The site on this Limosilactobacillus fermentum transposase poses a mixed chemical problem. Acidic side chains lie beside tyrosines and small nonpolar residues on a largely helical surface, so a binder has to cover greasy patches while accommodating the charges around them. The binder here is a 115-residue nanobody (VHH).

Target sequence: RFHIVSMLTQAFNQVRVAVMKQFDPNTREYRALKNSWRLYLLKSTSLNYTKEYYDRHLRQKVTMAERVGIGLDLDPQLAAGYELLQGAMTAL

Starting design: EVQLVESGGGLVQTGDSLRLSCAASGSISGLLLMAWFRQAPGKQRELVARVFYSGRTKYADFAKVRFTISRDTAKQTVYLQMSSLRPEDTAVYYCAVRDLLRTYWGQGTQVTVSS

The two are predicted to dock like this:
Amino acid sequence: RFHIVSMLTQAFNQVRVAVMKQFDPNTREYRALKNSWRLYLLKSTSLNYTKEYYDRHLRQKVTMAERVGIGLDLDPQLAAGYELLQGAMTAL
Amino acid sequence: EVQLVESGGGLVQTGDSLRLSCAASGSISGLLLMAWFRQAPGKQRELVARVFYSGRTKYADFAKVRFTISRDTAKQTVYLQMSSLRPEDTAVYYCAVRDLLRTYWGQGTQVTVSS
């Protein structure tokens, strides 16, 4: 049970870093995956969907949920990994 | 499973208005936004407008003045009010709904604007 979540967390982070490295370090895309990366590891039900804040790295107003969604949009394998991780965390 | 049903498209004349509707059926956990896209023949699908769960809206430049996106949360329905329609607005209009994991797409509704 803890092993599967830990394995999927590690796999997700490996994909996140691999995708991040495809972008120039001076881009919004790179920052979306590098900064605040721990948000991707929270249960999606723990994210705030209504409270907006200004994200300095993306230079736009977002909610926590939107911030995660922006990063997941950058790669289909990253989104798929997130879904697997979320499924494991919810089932346990 | 989420299913999207668009309606309201049709053939109209330049200067006319149309209201597109899209009803989402099924349970959506973690809704982020609802949106309208369009695709003209031979062109790429492009964003028209989106409304975030927080209420914030964003419009493509061509839509900012003439189109209004809105939603009815109780009915899980998103609308696109289009006014002052022009022949260049002719396209298939697609409804989209996004949660954290995926985007759900409707089958599209044809809007044709004649001169």

All structures and outcomes are computed: a prediction, not an assay, decides each verdict. Numbering is sequential along each chain and follows no antibody scheme.

At the start, binder L32 in CDR1 rests on target Y49 and A65. CDR2 meets target Y49, T50, E52 and E66, while CDR3 reaches from target Y49 across the helical residues A65, V68, G69, D73, Y82 and E83. Each mutant is made from, and compared with, the working design, meaning the best one so far.

## Mutant 1: L100W

The predicted effect of L100W is reduced target engagement. The CDR3 leucine sits among target Y49, A65, V68 and Y82, whereas the tryptophan mutant cannot be placed reliably. The indole is probably too bulky for that space, and leucine stays.

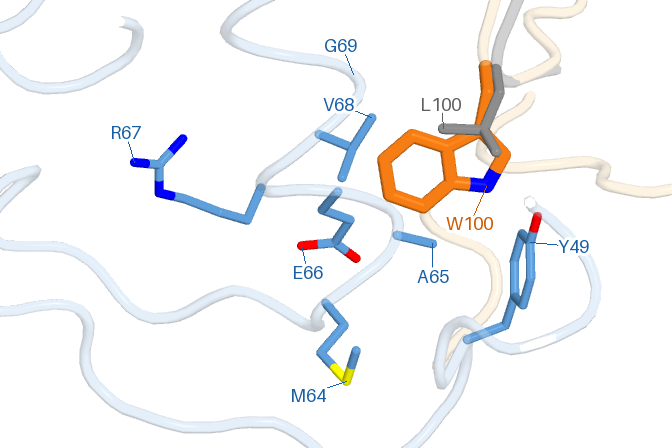
L100W laid onto the earlier design's pose, with the old side chain gray, the new one orange, and target residues including Y49, A65 and V68 blue. Here and below, any dashes link polar atoms that lie close in one sampled model; the text follows the consensus of the predictions, so the two can differ.

## Mutant 2: L100N

For L100N, predicted affinity goes down. Asparagine is close to leucine in size, yet no dependable pose emerges. A polar amide is likely a poor partner for target A65, V68 and the two tyrosine rings, so the starting design stands.

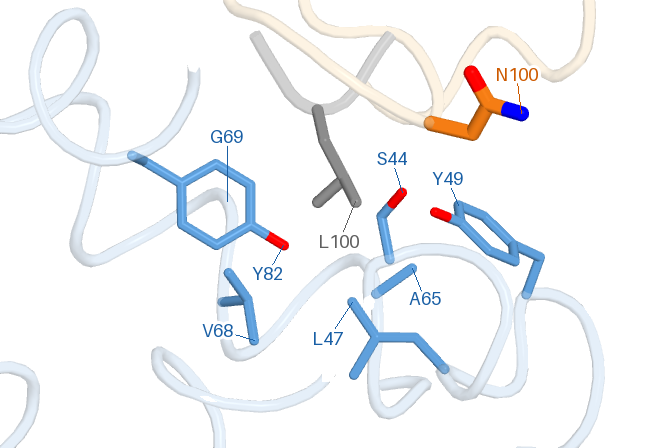
L100N with target residues including Y49, A65, V68 and Y82.

## Mutant 3: L31N

Here L31N keeps predicted binding about steady. This CDR1 position only grazes target Y49 with either side chain, which may explain its indifference to polarity. The mutation is not carried forward.

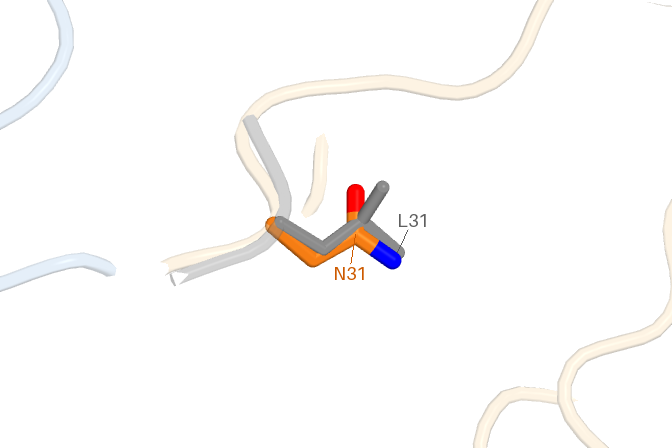
L31N, with no target residue near enough to be drawn.

## Mutant 4: F52I+L101F

Evaluating F52I+L101F suggests poorer predicted binding. Beforehand, F52 in CDR2 lies against target E66, and L101 in CDR3 against target Y82 and E83. The double mutant has no trustworthy pose, and this result alone cannot assign the loss to either mutation. The pair is dropped.

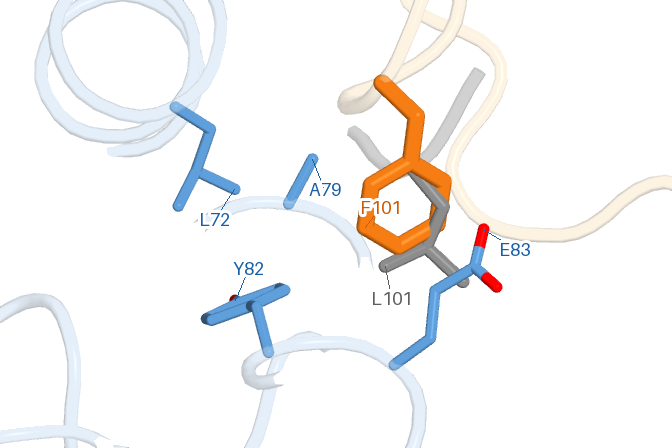
The L101F mutation of this pair, with target L72, A79, Y82 and E83.

## Mutant 5: L32F

Against the working design, the L32F mutant is expected to bind more weakly. Leucine fits against target Y49 and A65, but with phenylalanine the placement of the binder becomes uncertain. The rigid ring may need more room than this spot offers, and L32 is retained.

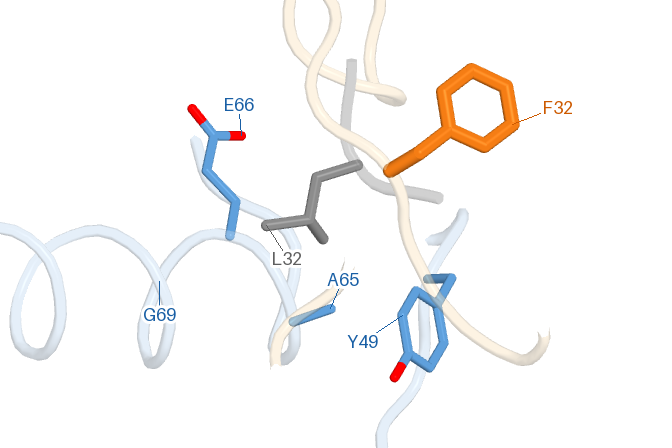
L32F with target Y49, A65, E66 and G69.

## Mutant 6: G30N

Following G30N, the complex shows improved modelled binding. The CDR1 glycine hardly reaches target Y49, whereas asparagine leans on that tyrosine and hydrogen-bonds to both it and target S44. An amide can donate and accept hydrogen bonds, which plausibly suits these hydroxyl-bearing neighbours. G30N enters the working design.

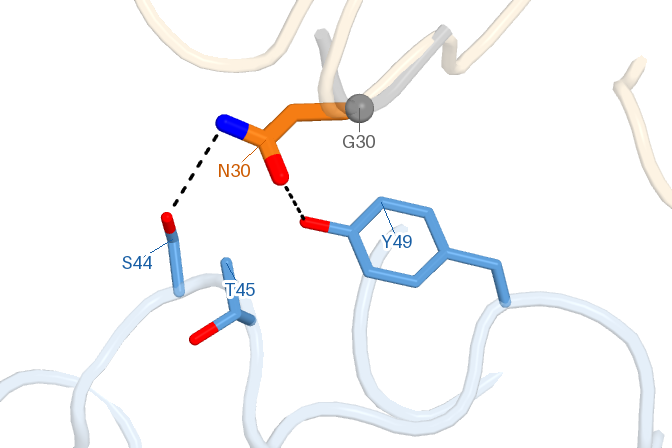
G30N with target S44, T45 and Y49.

## Mutant 7: L32F

With N30 in place, the effect of L32F is again reduced predicted engagement. The ring lies on target E66 and G69 instead of Y49 and A65. Binder N30 loses its hydrogen bond to target Y49, and binder Y53 leaves target Y49 and T50.

Binder R50 gains a salt bridge to target D73, and binder L101 reaches target Q86, but these apparently do not repay the loosened hold on the Y49 loop. Leucine stays.

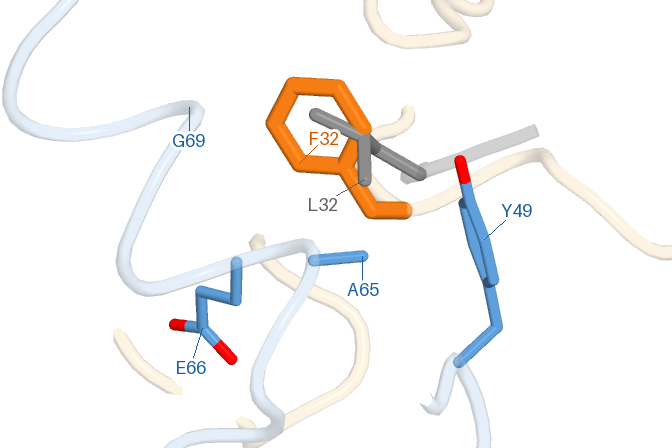
L32F in the N30 background, with target Y49, A65, E66 and G69.

## Mutant 8: L101F

For L101F, predicted affinity goes up. Phenylalanine keeps leucine's contacts with target Y82 and E83 and extends to Q86, so the larger ring seems to cover more of this helix face. L101F is carried forward. The result also casts suspicion on F52I in mutant 4, although that design lacked N30.

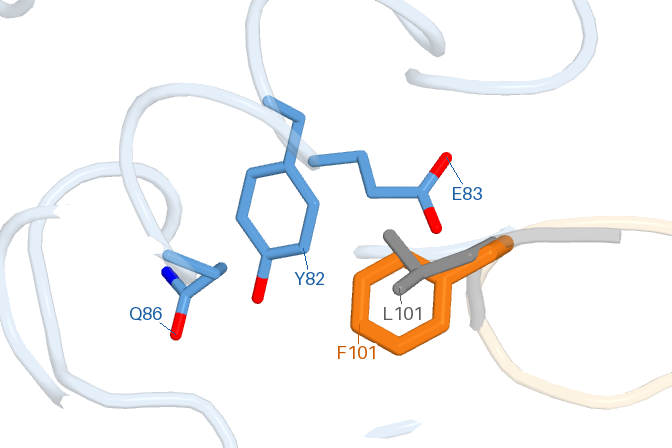
L101F with target Y82, E83 and Q86.

## Mutant 9: N30I

Here N30I lowers computed binding. Isoleucine still touches target Y49, but the hydrogen bonds to S44 and Y49 disappear, while binder L100 picks up a contact with target S44. This suggests that position 30 benefits from polar bonding beyond simply filling space. N30 is kept.

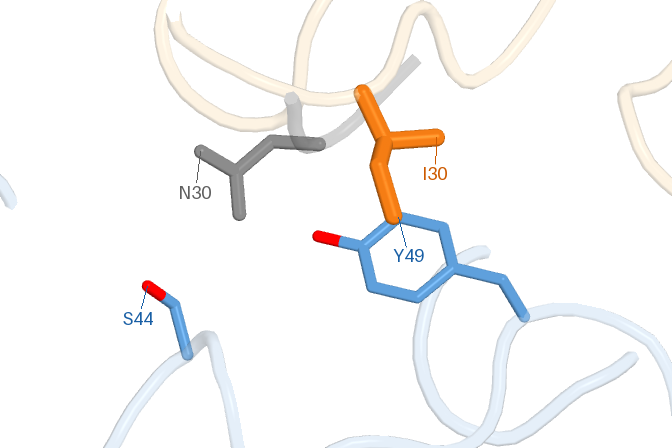
N30I with target S44 and Y49.

## Mutant 10: R98Y

Evaluating R98Y suggests far poorer predicted binding. The CDR3 arginine forms a salt bridge with target D73 and a hydrogen bond to the backbone of G69. With tyrosine, no reliable pose is found, probably because a neutral ring cannot replace that charge pairing. R98 remains.

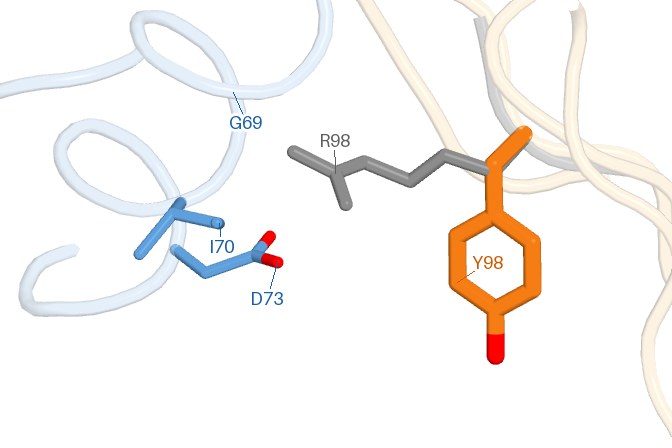
R98Y laid onto the earlier design's pose, with target G69, I70 and D73.

## Mutant 11: L100I

Set against the working design, the L100I mutant is predicted to bind more tightly. By now the leucine contacts target V68, L72 and Y82, and isoleucine keeps V68 and Y82 but not L72, so the contacts do not explain the gain. Together with the tryptophan and asparagine results, it suggests a preference for a medium-sized aliphatic side chain. L100I joins the working design.

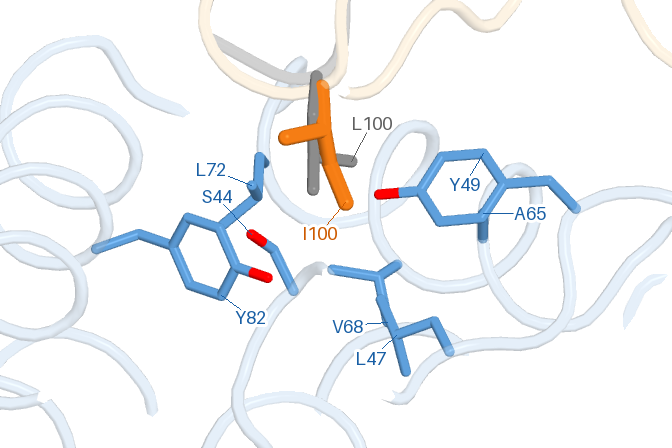
L100I with target residues including S44, V68, L72 and Y82.

## Mutant 12: L32M

Following L32M, the complex shows impaired predicted binding. Methionine preserves the contacts with target Y49 and A65 and adds E66, so touching more of the target is not necessarily helpful. As with phenylalanine, a side chain that reaches beyond leucine may fit less well. The mutation is discarded.

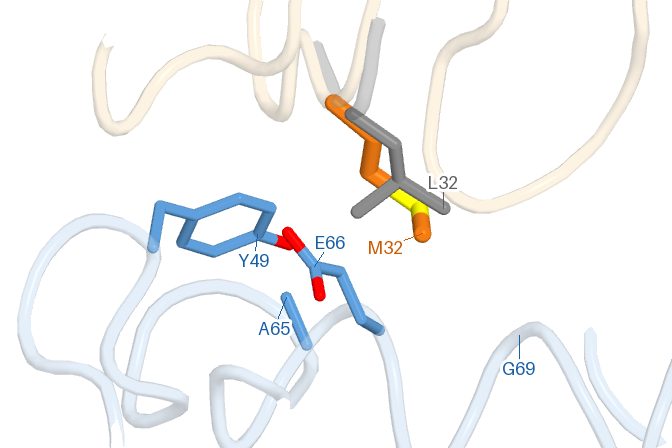
L32M with target Y49, A65, E66 and G69.

## Mutant 13: R56N

The computed effect of R56N is greatly reduced target engagement. This CDR2 arginine lies along target E52 and K61 and forms salt bridges with E52 and E66. The mutant yields no convincing pose, presumably because short, neutral asparagine cannot span the two glutamates. R56 stays.

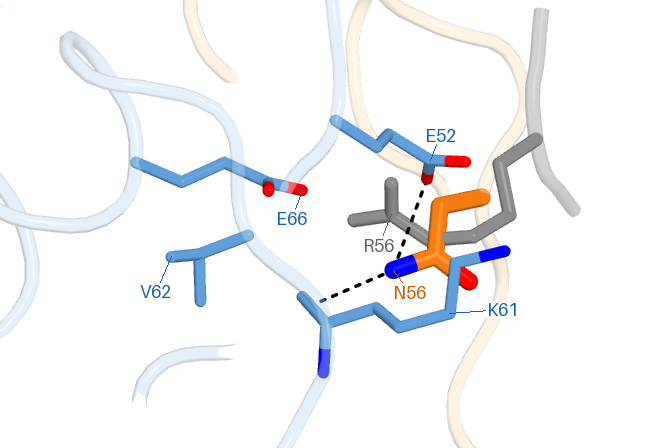
R56N with target E52, K61, V62 and E66.

## Mutant 14: S54Y

For S54Y, predicted affinity falls sharply. The CDR2 serine nestles against target T50 and E52 and hydrogen-bonds to E52, while the tyrosine mutant cannot be positioned with confidence. Tyrosine also carries a hydroxyl, but on a large ring that probably crowds this close approach. Serine is retained.

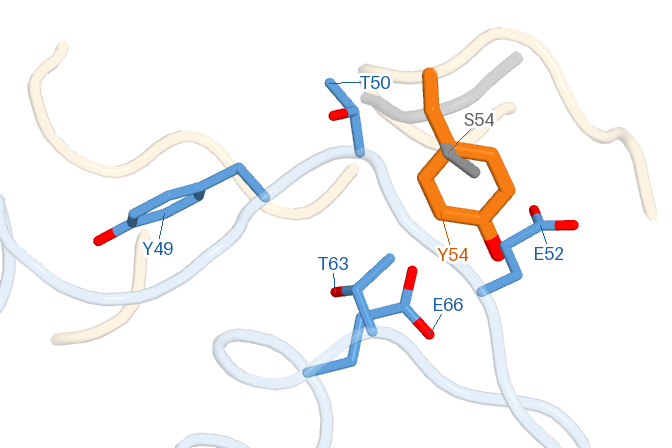
S54Y laid onto the earlier design's pose, with target Y49, T50, E52, T63 and E66.

## Mutant 15: R56E+R102N

Here R56E+R102N lowers modelled binding severely. Binder R56 pairs with target E52 and E66, and R102 in CDR3 forms a salt bridge with target E83. The mutant has no reliable pose. Repulsion between the new glutamate and the target's acids is a likely contributor, but the cost of R102N cannot be separated out. Neither is kept.

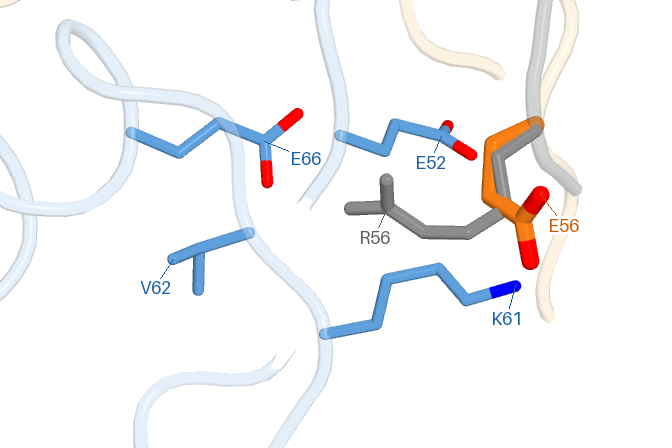
R56E laid onto the earlier design's pose, with target E52, K61, V62 and E66.

## Mutant 16: L33F+T57I

Evaluating L33F+T57I suggests better predicted binding. Neither position 33 in CDR1 nor position 57 in CDR2 touches the target consistently, before or after, so direct contacts offer no explanation. The new side chains might support the loops carrying binder L32 and R56, but that is conjecture. Both are carried forward, and neither can be credited alone.

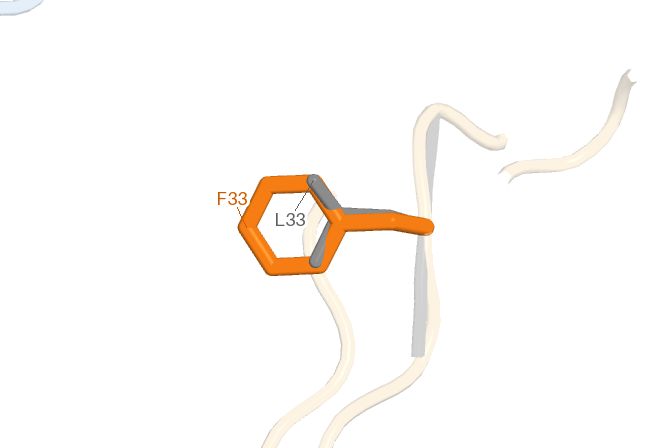
The L33F mutation of this pair, with no target residue close enough to be drawn.

## Mutant 17: L32M

Compared with the updated working design, the L32M mutant is expected to bind far more weakly. Methionine again adds target E66 to Y49 and A65. This time binder I100 gains contact with target A65, and binder R56 loses contact with target K61. The longer side chain may disturb the arginine, which also engages E66, though the size of the loss is not clearly explained. L32 stays.

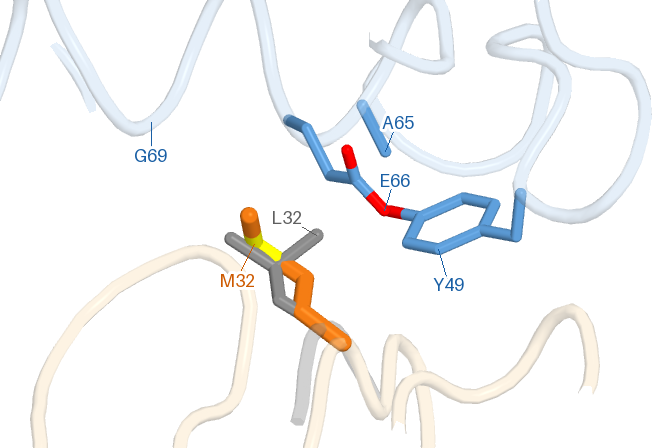
L32M in the F33 and I57 background, with target Y49, A65, E66 and G69.

## Mutant 18: R56Y+F101Y

Following R56Y+F101Y, the complex shows heavily impaired predicted binding. Beforehand, binder R56 bridges target E52 and E66, and binder F101 covers target Y82, E83 and Q86. Afterwards there is no dependable pose. Losing the positive charge would fit the other results at position 56, but the added hydroxyl at 101 is not tested alone. Both are rejected.

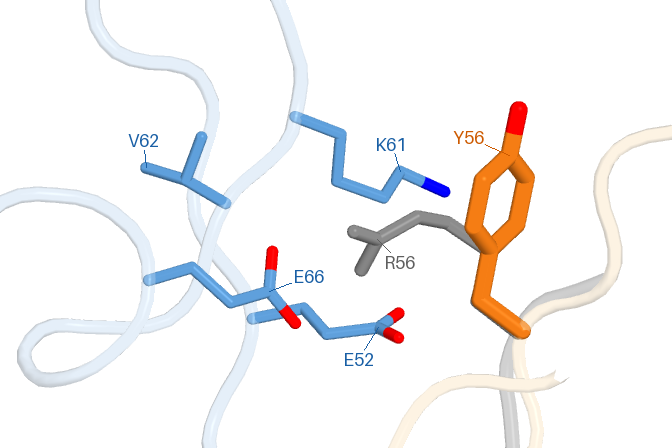
R56Y laid onto the earlier design's pose, with target E52, K61, V62 and E66.

## The final design

The best design overall is mutant 16, which carries G30N+L33F+T57I+L100I+L101F. It is predicted to bind far better than the starting design, and its interface is modelled with confidence.

Final sequence: EVQLVESGGGLVQTGDSLRLSCAASGSISNLLFMAWFRQAPGKQRELVARVFYSGRIKYADFAKVRFTISRDTAKQTVYLQMSSLRPEDTAVYYCAVRDIFRTYWGQGTQVTVSS

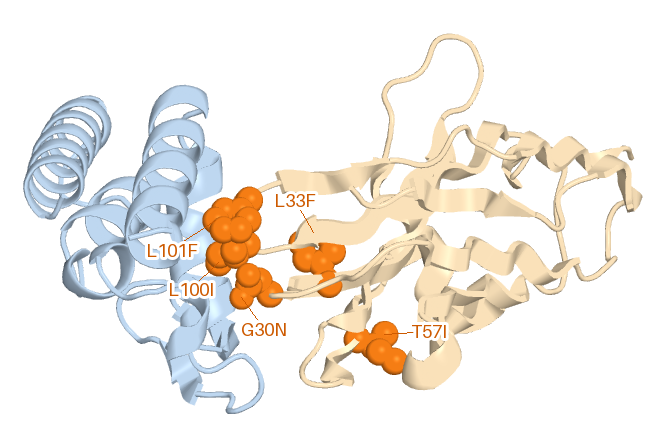
The whole final complex, with the target pale blue, the binder pale orange, and side chains that differ from the start as orange spheres.

## What this target wants

The predictions favor arginines opposite the target's acids. Binder R56 pairs with target E52 and E66, and binder R98 with target D73, and every mutant replacing either fares far worse. Binder R102 also pairs with target E83, though its own contribution is not isolated.

At the nonpolar contacts, shape appears to matter as much as greasiness. The favored binder residues are leucine at 32 against target Y49 and A65, isoleucine at 100 against target S44, V68 and Y82, and phenylalanine at 101 across target Y82, E83 and Q86. Binder F52 and Y53 remain as aromatic contacts, the first with target E66 and the second with Y49 and T50, but neither is varied alone.

Along the target loop bearing Y49 and E52, the predictions favor small hydrogen-bonding side chains: asparagine at binder position 30 and serine at 54. Binder F33 and I57 help as a pair without steady target contact.

The changes to avoid are removing the positive charge at 56 or 98, putting a large ring at 54, trading the amide at 30 for a hydrocarbon, using phenylalanine or methionine at 32, and making position 100 either very bulky or polar.